# Mutating a minibinder against a bacterial acylphosphatase

Target, an acylphosphatase from Bacteria candidate phyla: MTAHIFVLGFVQGVGFRRFIQKKAQELGLTGWVRNLPDGRVEILAQGKKEDIGKLIKIAQKGTWFSDTKDVVVDFTKGEEKLESFEIRF

Starting binder, 70 residues: NEENLSEDEKKMMALAYQLAEKELSEEELKKRFVKHLKENFPEEEPSEEAIDHMFRKFLEKREEIRKELQ

Predicted structure:
Amino acid sequence: MTAHIFVLGFVQGVGFRRFIQKKAQELGLTGWVRNLPDGRVEILAQGKKEDIGKLIKIAQKGTWFSDTKDVVVDFTKGEEKLESFEIRF
Amino acid sequence: NEENLSEDEKKMMALAYQLAEKELSEEELKKRFVKHLKENFPEEEPSEEAIDHMFRKFLEKREEIRKELQ
């Protein structure tokens, strides 16, 4: 299962990508997280739908320093299987 | 554990408790906060706006702790 997750809010430059990476790794998910030029954070997550759902809830909560306003999810098929979860630039 | 805080958040919480006991100016608090960010998040390149945003949240937590200590 692959999901594209877009996080809107005050989420760049406040440690959010590192937070997502760590939580995704703890969930056994593969993929990546990156900042978009428009101020959003994009997450690609691969794994069990249940664990992707947990990551979505984690992103909705955010960190002490971030302010998540909304999370938009698009589930997809046929993505190249990734071996790790990385911060991408 | 029952904490929902990341390791990064735990370090910032510890700093807030440490500095809650001290009578420091906002300028000095910001200097210590920024130093702590650089030492613990060297890969982050926060804008001045992001630093101010995070510092404001840090100050709010420090003030909450000071009220609890009264």

The target site comprises Phe10, the Gln12–Gly15 loop, a helix bearing Arg17, Arg18, Phe19 and Lys22, and a stretch from Ile58 to Asp67 that includes the exposed aromatics Trp64 and Phe65. All structures and binding changes here are computed, and none has been checked by measurement. Each trial mutates the best binder so far, called the parent.

## Trial 1: Ala50Glu

Ala50, in the binder's third helix, only grazes target Phe10 and Gln12–Val14. With Glu, predicted affinity improves greatly, and the variant becomes the parent. Glu50 rests against target Phe10, probably thanks to its longer reach. Binder Asn4 also gains contact with target Phe19 and Lys61 and hydrogen-bonds to the Gly62 backbone.

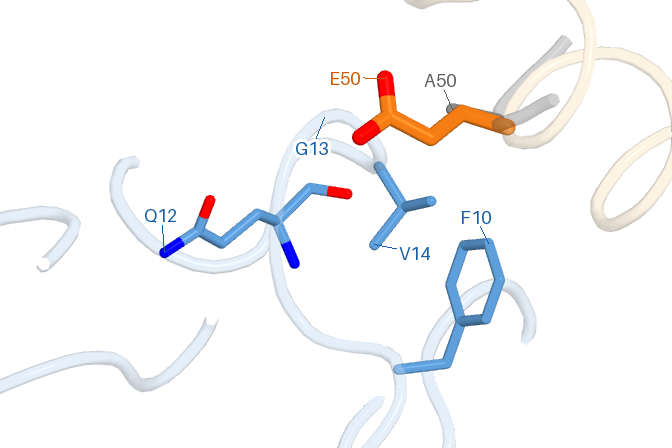
Ala50Glu near target Phe10 and Gln12–Val14, with the old side chain gray, the new one orange and target residues blue. Here and below, any dashes link polar atoms that lie close in one sampled model; a bond that most other predictions lack is treated as absent in the text.

## Trial 2: Glu3Lys, Glu7Asp, Glu49Lys

Glu3, in the N-terminal loop, brushes target Lys61, first-helix Glu7 has no stable partner, and third-helix Glu49 lies against target Phe10. The mutations make the modelled interaction stronger and are carried forward. Lys3 meets target Thr63, hydrogen-bonds to the Ser66 backbone and forms a salt bridge with Asp67. Asp7 pairs with target Lys22, while Lys49 stays on Phe10. Better charge matching plausibly helps, though no mutation is isolated.

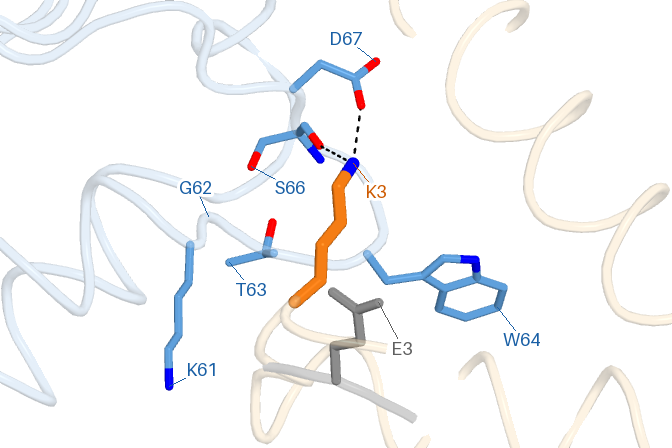
Glu3Lys beside target Lys61–Trp64, Ser66 and Asp67.

## Trial 3: Asn4Gln, Met54Leu

Asn4 touches target Phe19 and hydrogen-bonds to the backbone at Ile58, Gly62 and Trp64. Third-helix Met54 covers target Val14 and Phe65. The pair produces much looser predicted binding, and the parent stays. No reliable placement emerges. A longer amide could disturb the hydrogen bonds, or branched Leu could fit poorly.

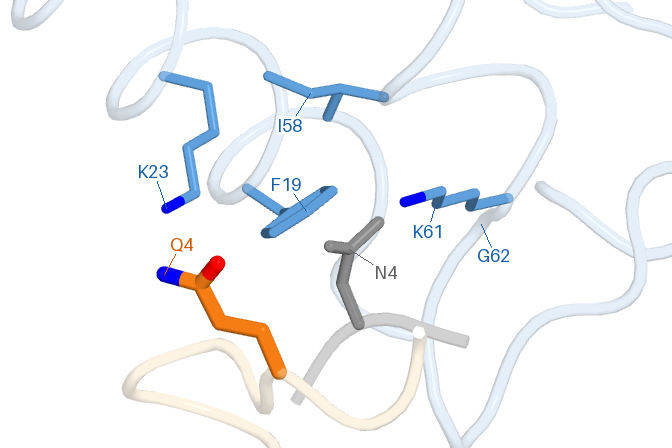
Asn4Gln, laid onto the parent's pose, near target Phe19, Ile58 and Gly62.

## Trial 4: Asp8Glu, Glu48Gln

First-helix Asp8 forms a salt bridge with target Arg18, while third-helix Glu48 has no lasting contact. Computed affinity improves, giving a new parent. Glu8 switches to target Lys22, and Gln48 remains unengaged. The new pairing may suit the longer acid, but removing a charge at 48 could also contribute.

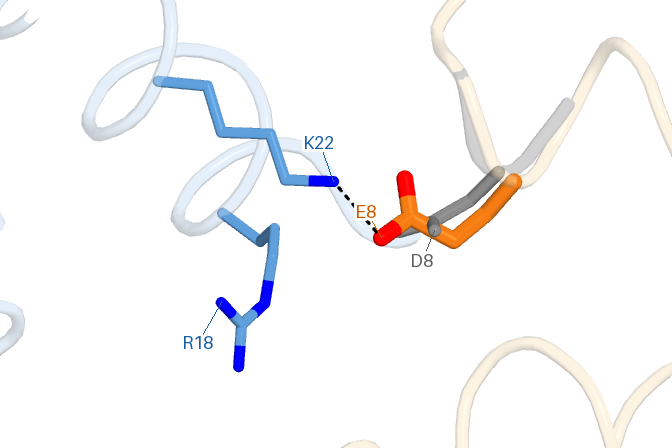
Asp8Glu with target Arg18 and Lys22.

## Trial 5: Glu43Asp, Glu50Gln

Loop residue Glu43 pairs with target Arg18, and Glu50 lies against target Phe10 and Gly13. The predicted interaction is neither stronger nor weaker, so the parent stands. Asp43 loses the salt bridge. Gln50 keeps its contacts and bonds to the target's Gln12 backbone, as binder Glu44 does to Gly15. Either these changes offset each other or neither charge matters much.

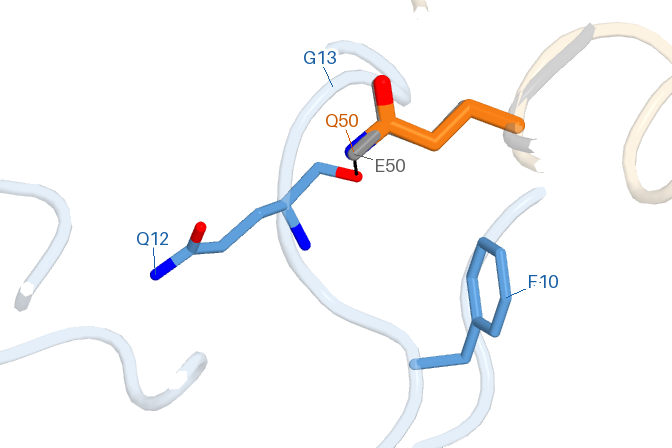
Glu50Gln with target Phe10, Gln12 and Gly13.

## Trial 6: Glu9Leu, Lys49Phe, Glu50Lys

First-helix Glu9 nestles against target Thr63–Phe65, hydrogen-bonding to Thr63 and the backbone of Trp64 and Phe65. Lys49 and Glu50 both touch target Phe10. These mutations produce far looser computed binding and are dropped. The model cannot dock the variant with confidence. Leu cannot supply Glu9's side-chain hydrogen bonds, one possible cause.

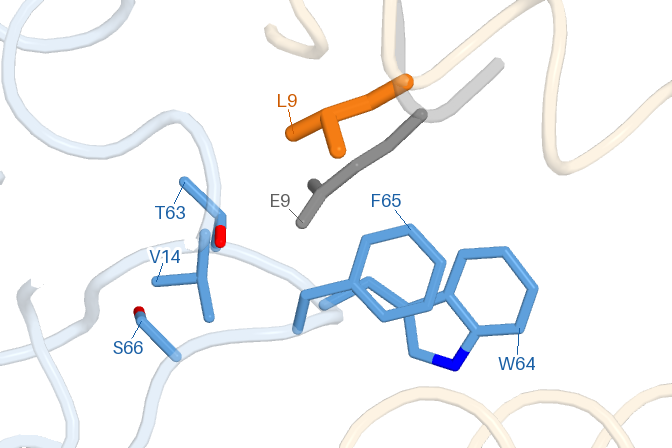
Glu9Leu near target Val14 and Thr63–Ser66.

## Trial 7: Leu5Val, Met12Arg, Glu44Asp

Loop residue Leu5 touches target Trp64, and first-helix Met12 touches Phe65. Loop residue Glu44 lies along target Gly13 and Gly15 and pairs with Arg17. Predicted affinity worsens sharply, and the parent is kept. The binding position is uncertain. Shortened side chains or a charge beside target Phe65 could each be responsible.

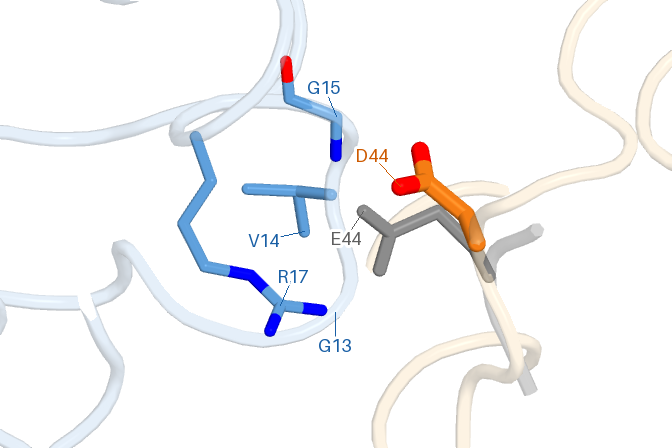
Glu44Asp near target Gly13–Gly15 and Arg17.

## Trial 8: Glu43Trp

Glu43 forms a salt bridge with target Arg18. Trp leaves the modelled interaction about as strong, and is not adopted. It lies against target Arg18, while binder Glu44 gains a hydrogen bond to the Gly15 backbone. As in trial 5, the salt bridge appears dispensable.

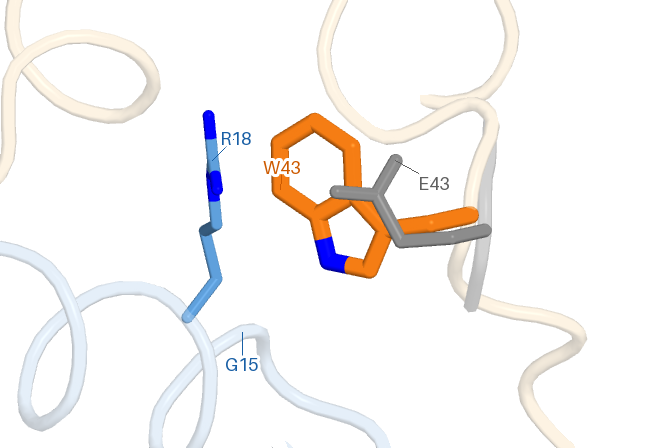
Glu43Trp with target Gly15 and Arg18.

## Trial 9: Ser6Phe

Ser6, just before the first helix, touches target Phe19. Phe produces looser predicted binding and is discarded. The ring reaches target Gly15 and Thr63 as well as Phe19, so lost contact is not the explanation. Its bulk may strain the loop, or Ser may help cap the helix.

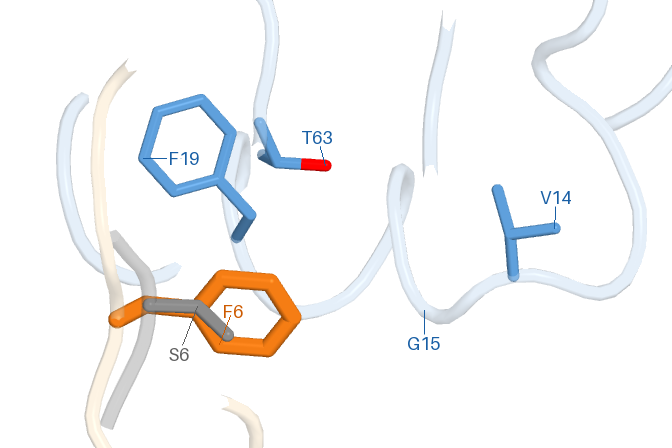
Ser6Phe among target Val14, Gly15, Phe19 and Thr63.

## Trial 10: Glu2Arg

Glu2, near the N-terminus, skims target Lys61. Computed affinity holds steady, leaving the parent in place. Arg2 is equally peripheral, which probably explains why reversing the charge matters little.

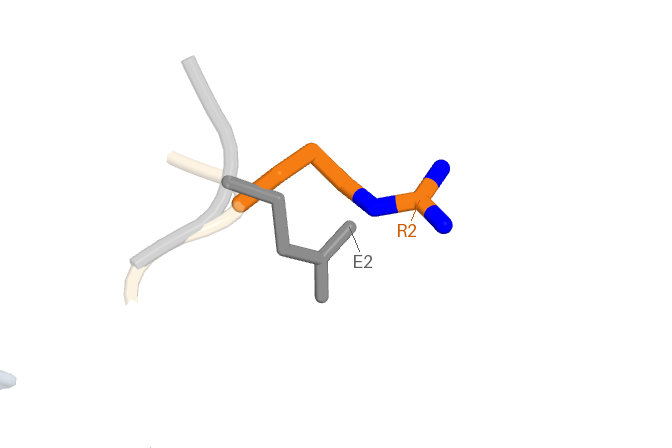
Glu2Arg, with no target residue close enough to draw.

## Trial 11: Lys3Arg, Glu50Leu, Met54Ile

Lys3 engages target Thr63, Ser66 and Asp67, Glu50 meets Phe10 and Gly13, and Met54 covers Val14 and Phe65. The predicted interaction becomes much weaker, and the parent remains. No dependable complex is found. As in trial 3, a branched residue replaces flexible Met54, but the other mutations prevent assigning blame.

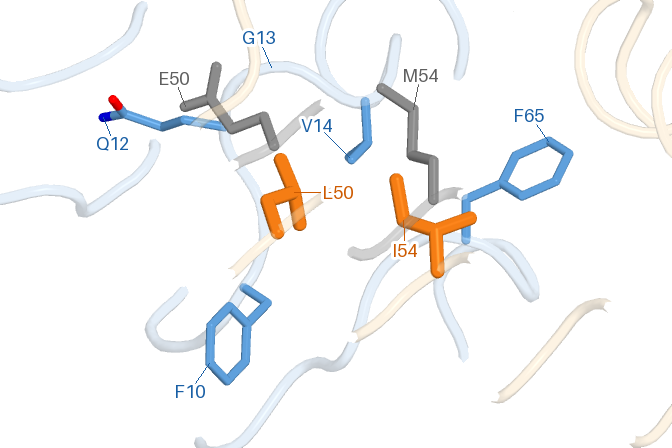
Glu50Leu and Met54Ile near target Phe10, Gln12–Val14 and Phe65.

## Trial 12: Glu9Leu, Met54Ser

Glu9 hydrogen-bonds to the target's Thr63–Phe65 loop, and Met54 covers Val14 and Phe65. The pair produces far looser modelled binding and is rejected. The binder shifts, and both new residues touch only target Phe65. Binder Lys3 loses its contacts, although Met12, Leu37 and Phe41 gain nonpolar ones. These apparently cannot replace the lost polar anchoring and packing.

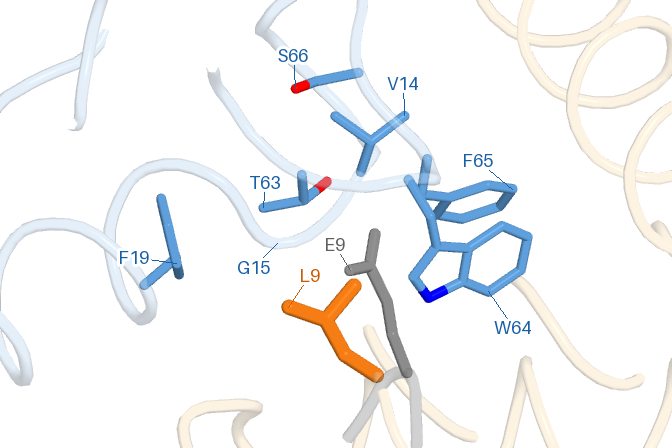
Glu9Leu near target Val14, Gly15, Phe19 and Thr63–Ser66.

## Trial 13: Ser6His, Phe41Ile, Lys49Ala

Ser6 touches target Phe19, loop residue Phe41 meets Gly15 and Phe65, and Lys49 rests on Phe10. Predicted affinity falls steeply, so the parent is retained. The variant has no well-defined placement. Added bulk at 6 or reduced packing at 41 and 49 could contribute.

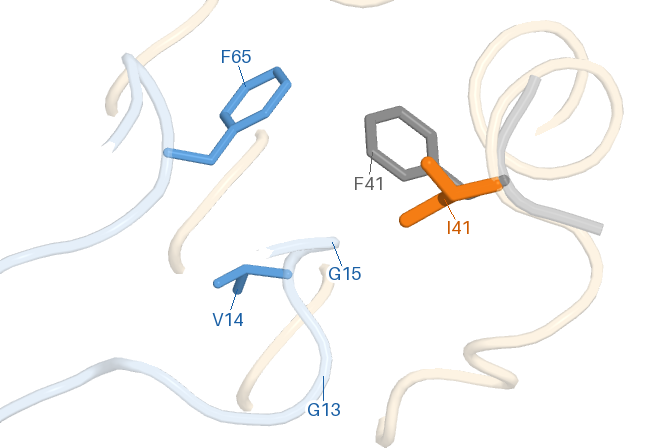
Phe41Ile near target Gly13–Gly15 and Phe65.

## Trial 14: Glu2Asp

Glu2 makes only glancing contact with target Lys61. With Asp, the computed interaction is essentially unchanged, and the parent stays. The contact remains marginal, again suggesting a tolerant position.

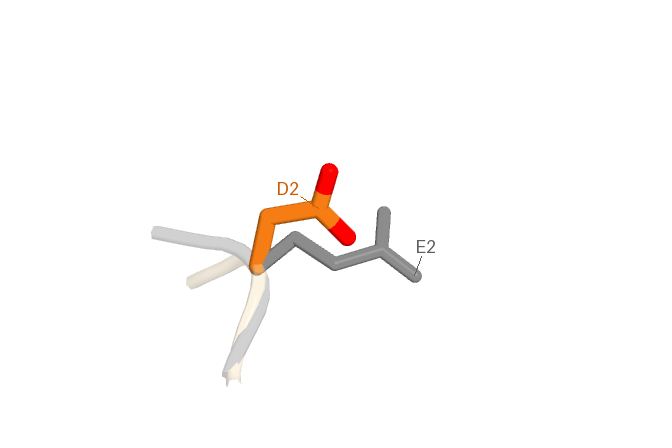
Glu2Asp, with no target residue near enough to show.

## Trial 15: Lys3Glu, Glu8Asp

Lys3 pairs with target Asp67 and meets Thr63 and Ser66, while Glu8 pairs with Lys22. Restoring both starting residues produces much looser predicted binding, and is not kept. Glu3 turns to target Lys61, Asp8 returns to Arg18, and binder Asn4 loses hydrogen bonds to Ile58 and Gly62. Both acids still form salt bridges, so the choice of partner seems to matter.

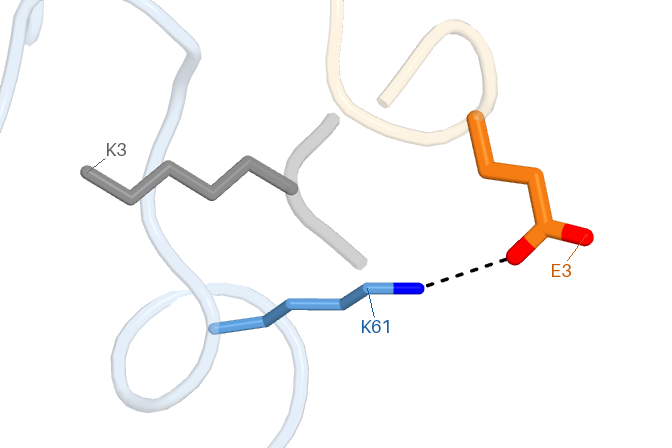
Lys3Glu with target Lys61, the old binder laid onto the new pose.

## Trial 16: Glu2Asp, Ser6Phe, Glu8Gln

Glu2 grazes target Lys61, Ser6 touches Phe19, and Glu8 pairs with Lys22. Modelled affinity worsens greatly, and the parent stands. Asp2 has no stable contact, Phe6 meets target Arg18 and Phe19, Gln8 only brushes Arg18, and binder Lys3 disengages. Alone, Glu2Asp is neutral and Ser6Phe less damaging in the predictions, so losing Glu8's charge may add to the penalty.

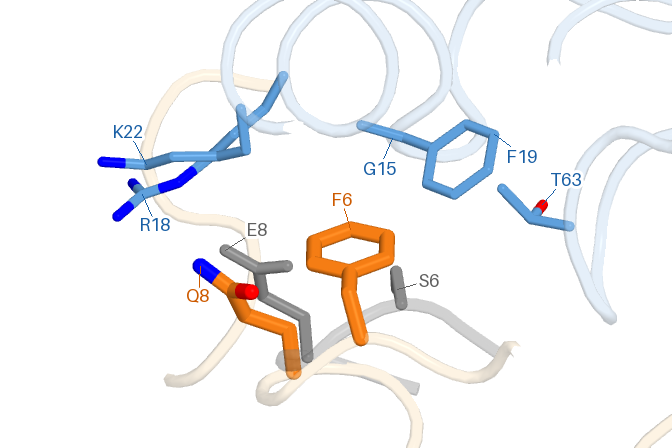
Ser6Phe and Glu8Gln near target Gly15, Arg18, Phe19, Lys22 and Thr63.

## Trial 17: Glu9Ile, Phe58Met

Glu9 hydrogen-bonds to target Thr63–Phe65, while third-helix Phe58 scarcely reaches Trp64. The predicted interaction is far weaker, and the mutations are dropped. Ile9 touches only target Thr63, and Met58 has no steady partner. The binder moves and Lys3 disengages, despite added contacts with target Gln12 and Val14. The resemblance to trial 12 suggests that Glu9 holds the binder in position.

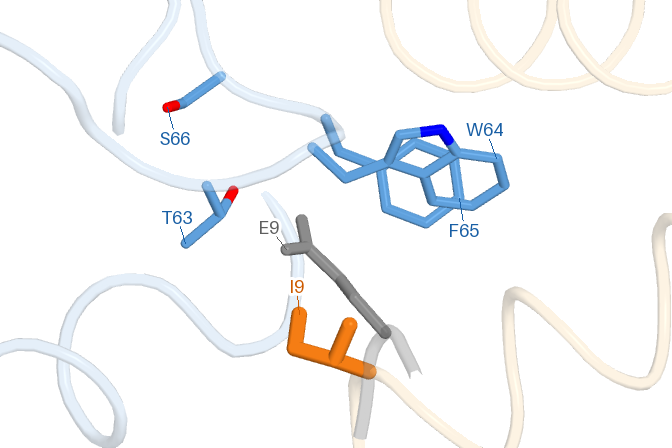
Glu9Ile beside target Thr63–Ser66.

## Trial 18: Phe33Trp

Phe33, in the second helix, rests against target Phe65. Trp produces much looser computed binding and is not retained. It hardly reaches target Phe65, probably because the larger ring cannot occupy the same space.

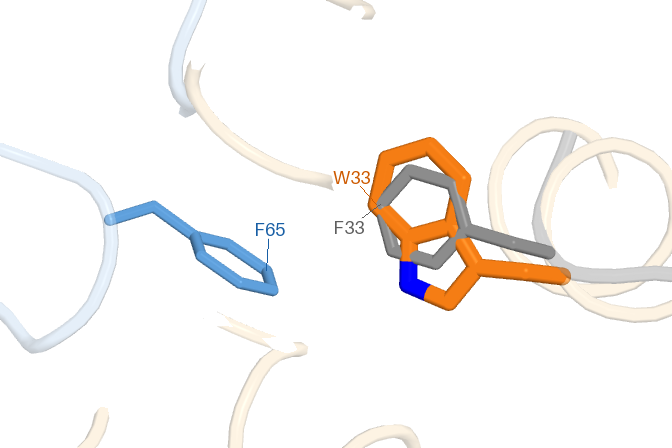
Phe33Trp with target Phe65.

## The best design and what the target wants

The best design comes from trial 4 and is predicted to bind far more tightly than the start, with a confidently modelled interface. It carries Glu3Lys, Glu7Asp, Asp8Glu, Glu48Gln, Glu49Lys and Ala50Glu.

Final sequence: NEKNLSDEEKKMMALAYQLAEKELSEEELKKRFVKHLKENFPEEEPSQKEIDHMFRKFLEKREEIRKELQ

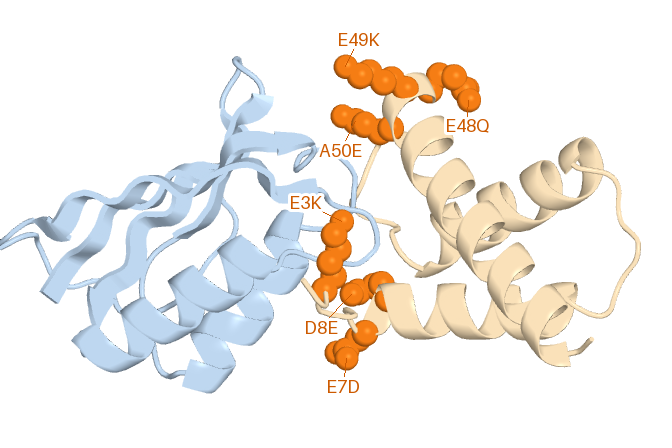
The final complex, with the target pale blue, the binder pale orange and side chains that differ from the start as orange spheres.

The predictions favor close nonpolar packing around target Trp64 and Phe65, supplied by binder Leu5, Met12, Met13, Phe33, Phe41 and Met54, with Lys57 and Lys61 alongside. They also favor polar groups that grip the target's exposed backbone: binder Asn4, Glu9 and His53. Over target Phe10, binder position 50 does better with Glu than Ala, and Gln appears tolerated.

At the rim, the favored design places binder Lys3 against target Asp67, Asp7 and Glu8 against Lys22, and Glu44 against Arg17. Binder positions 2 and 43 accept varied side chains without predicted gain.

The clearest things to avoid are Trp at binder position 33 and Phe at 6, each predicted to weaken binding on its own. Nonpolar residues at 9, replacements for Met54 and an acid at 3 also look unfavorable, though that evidence comes only from combined mutations.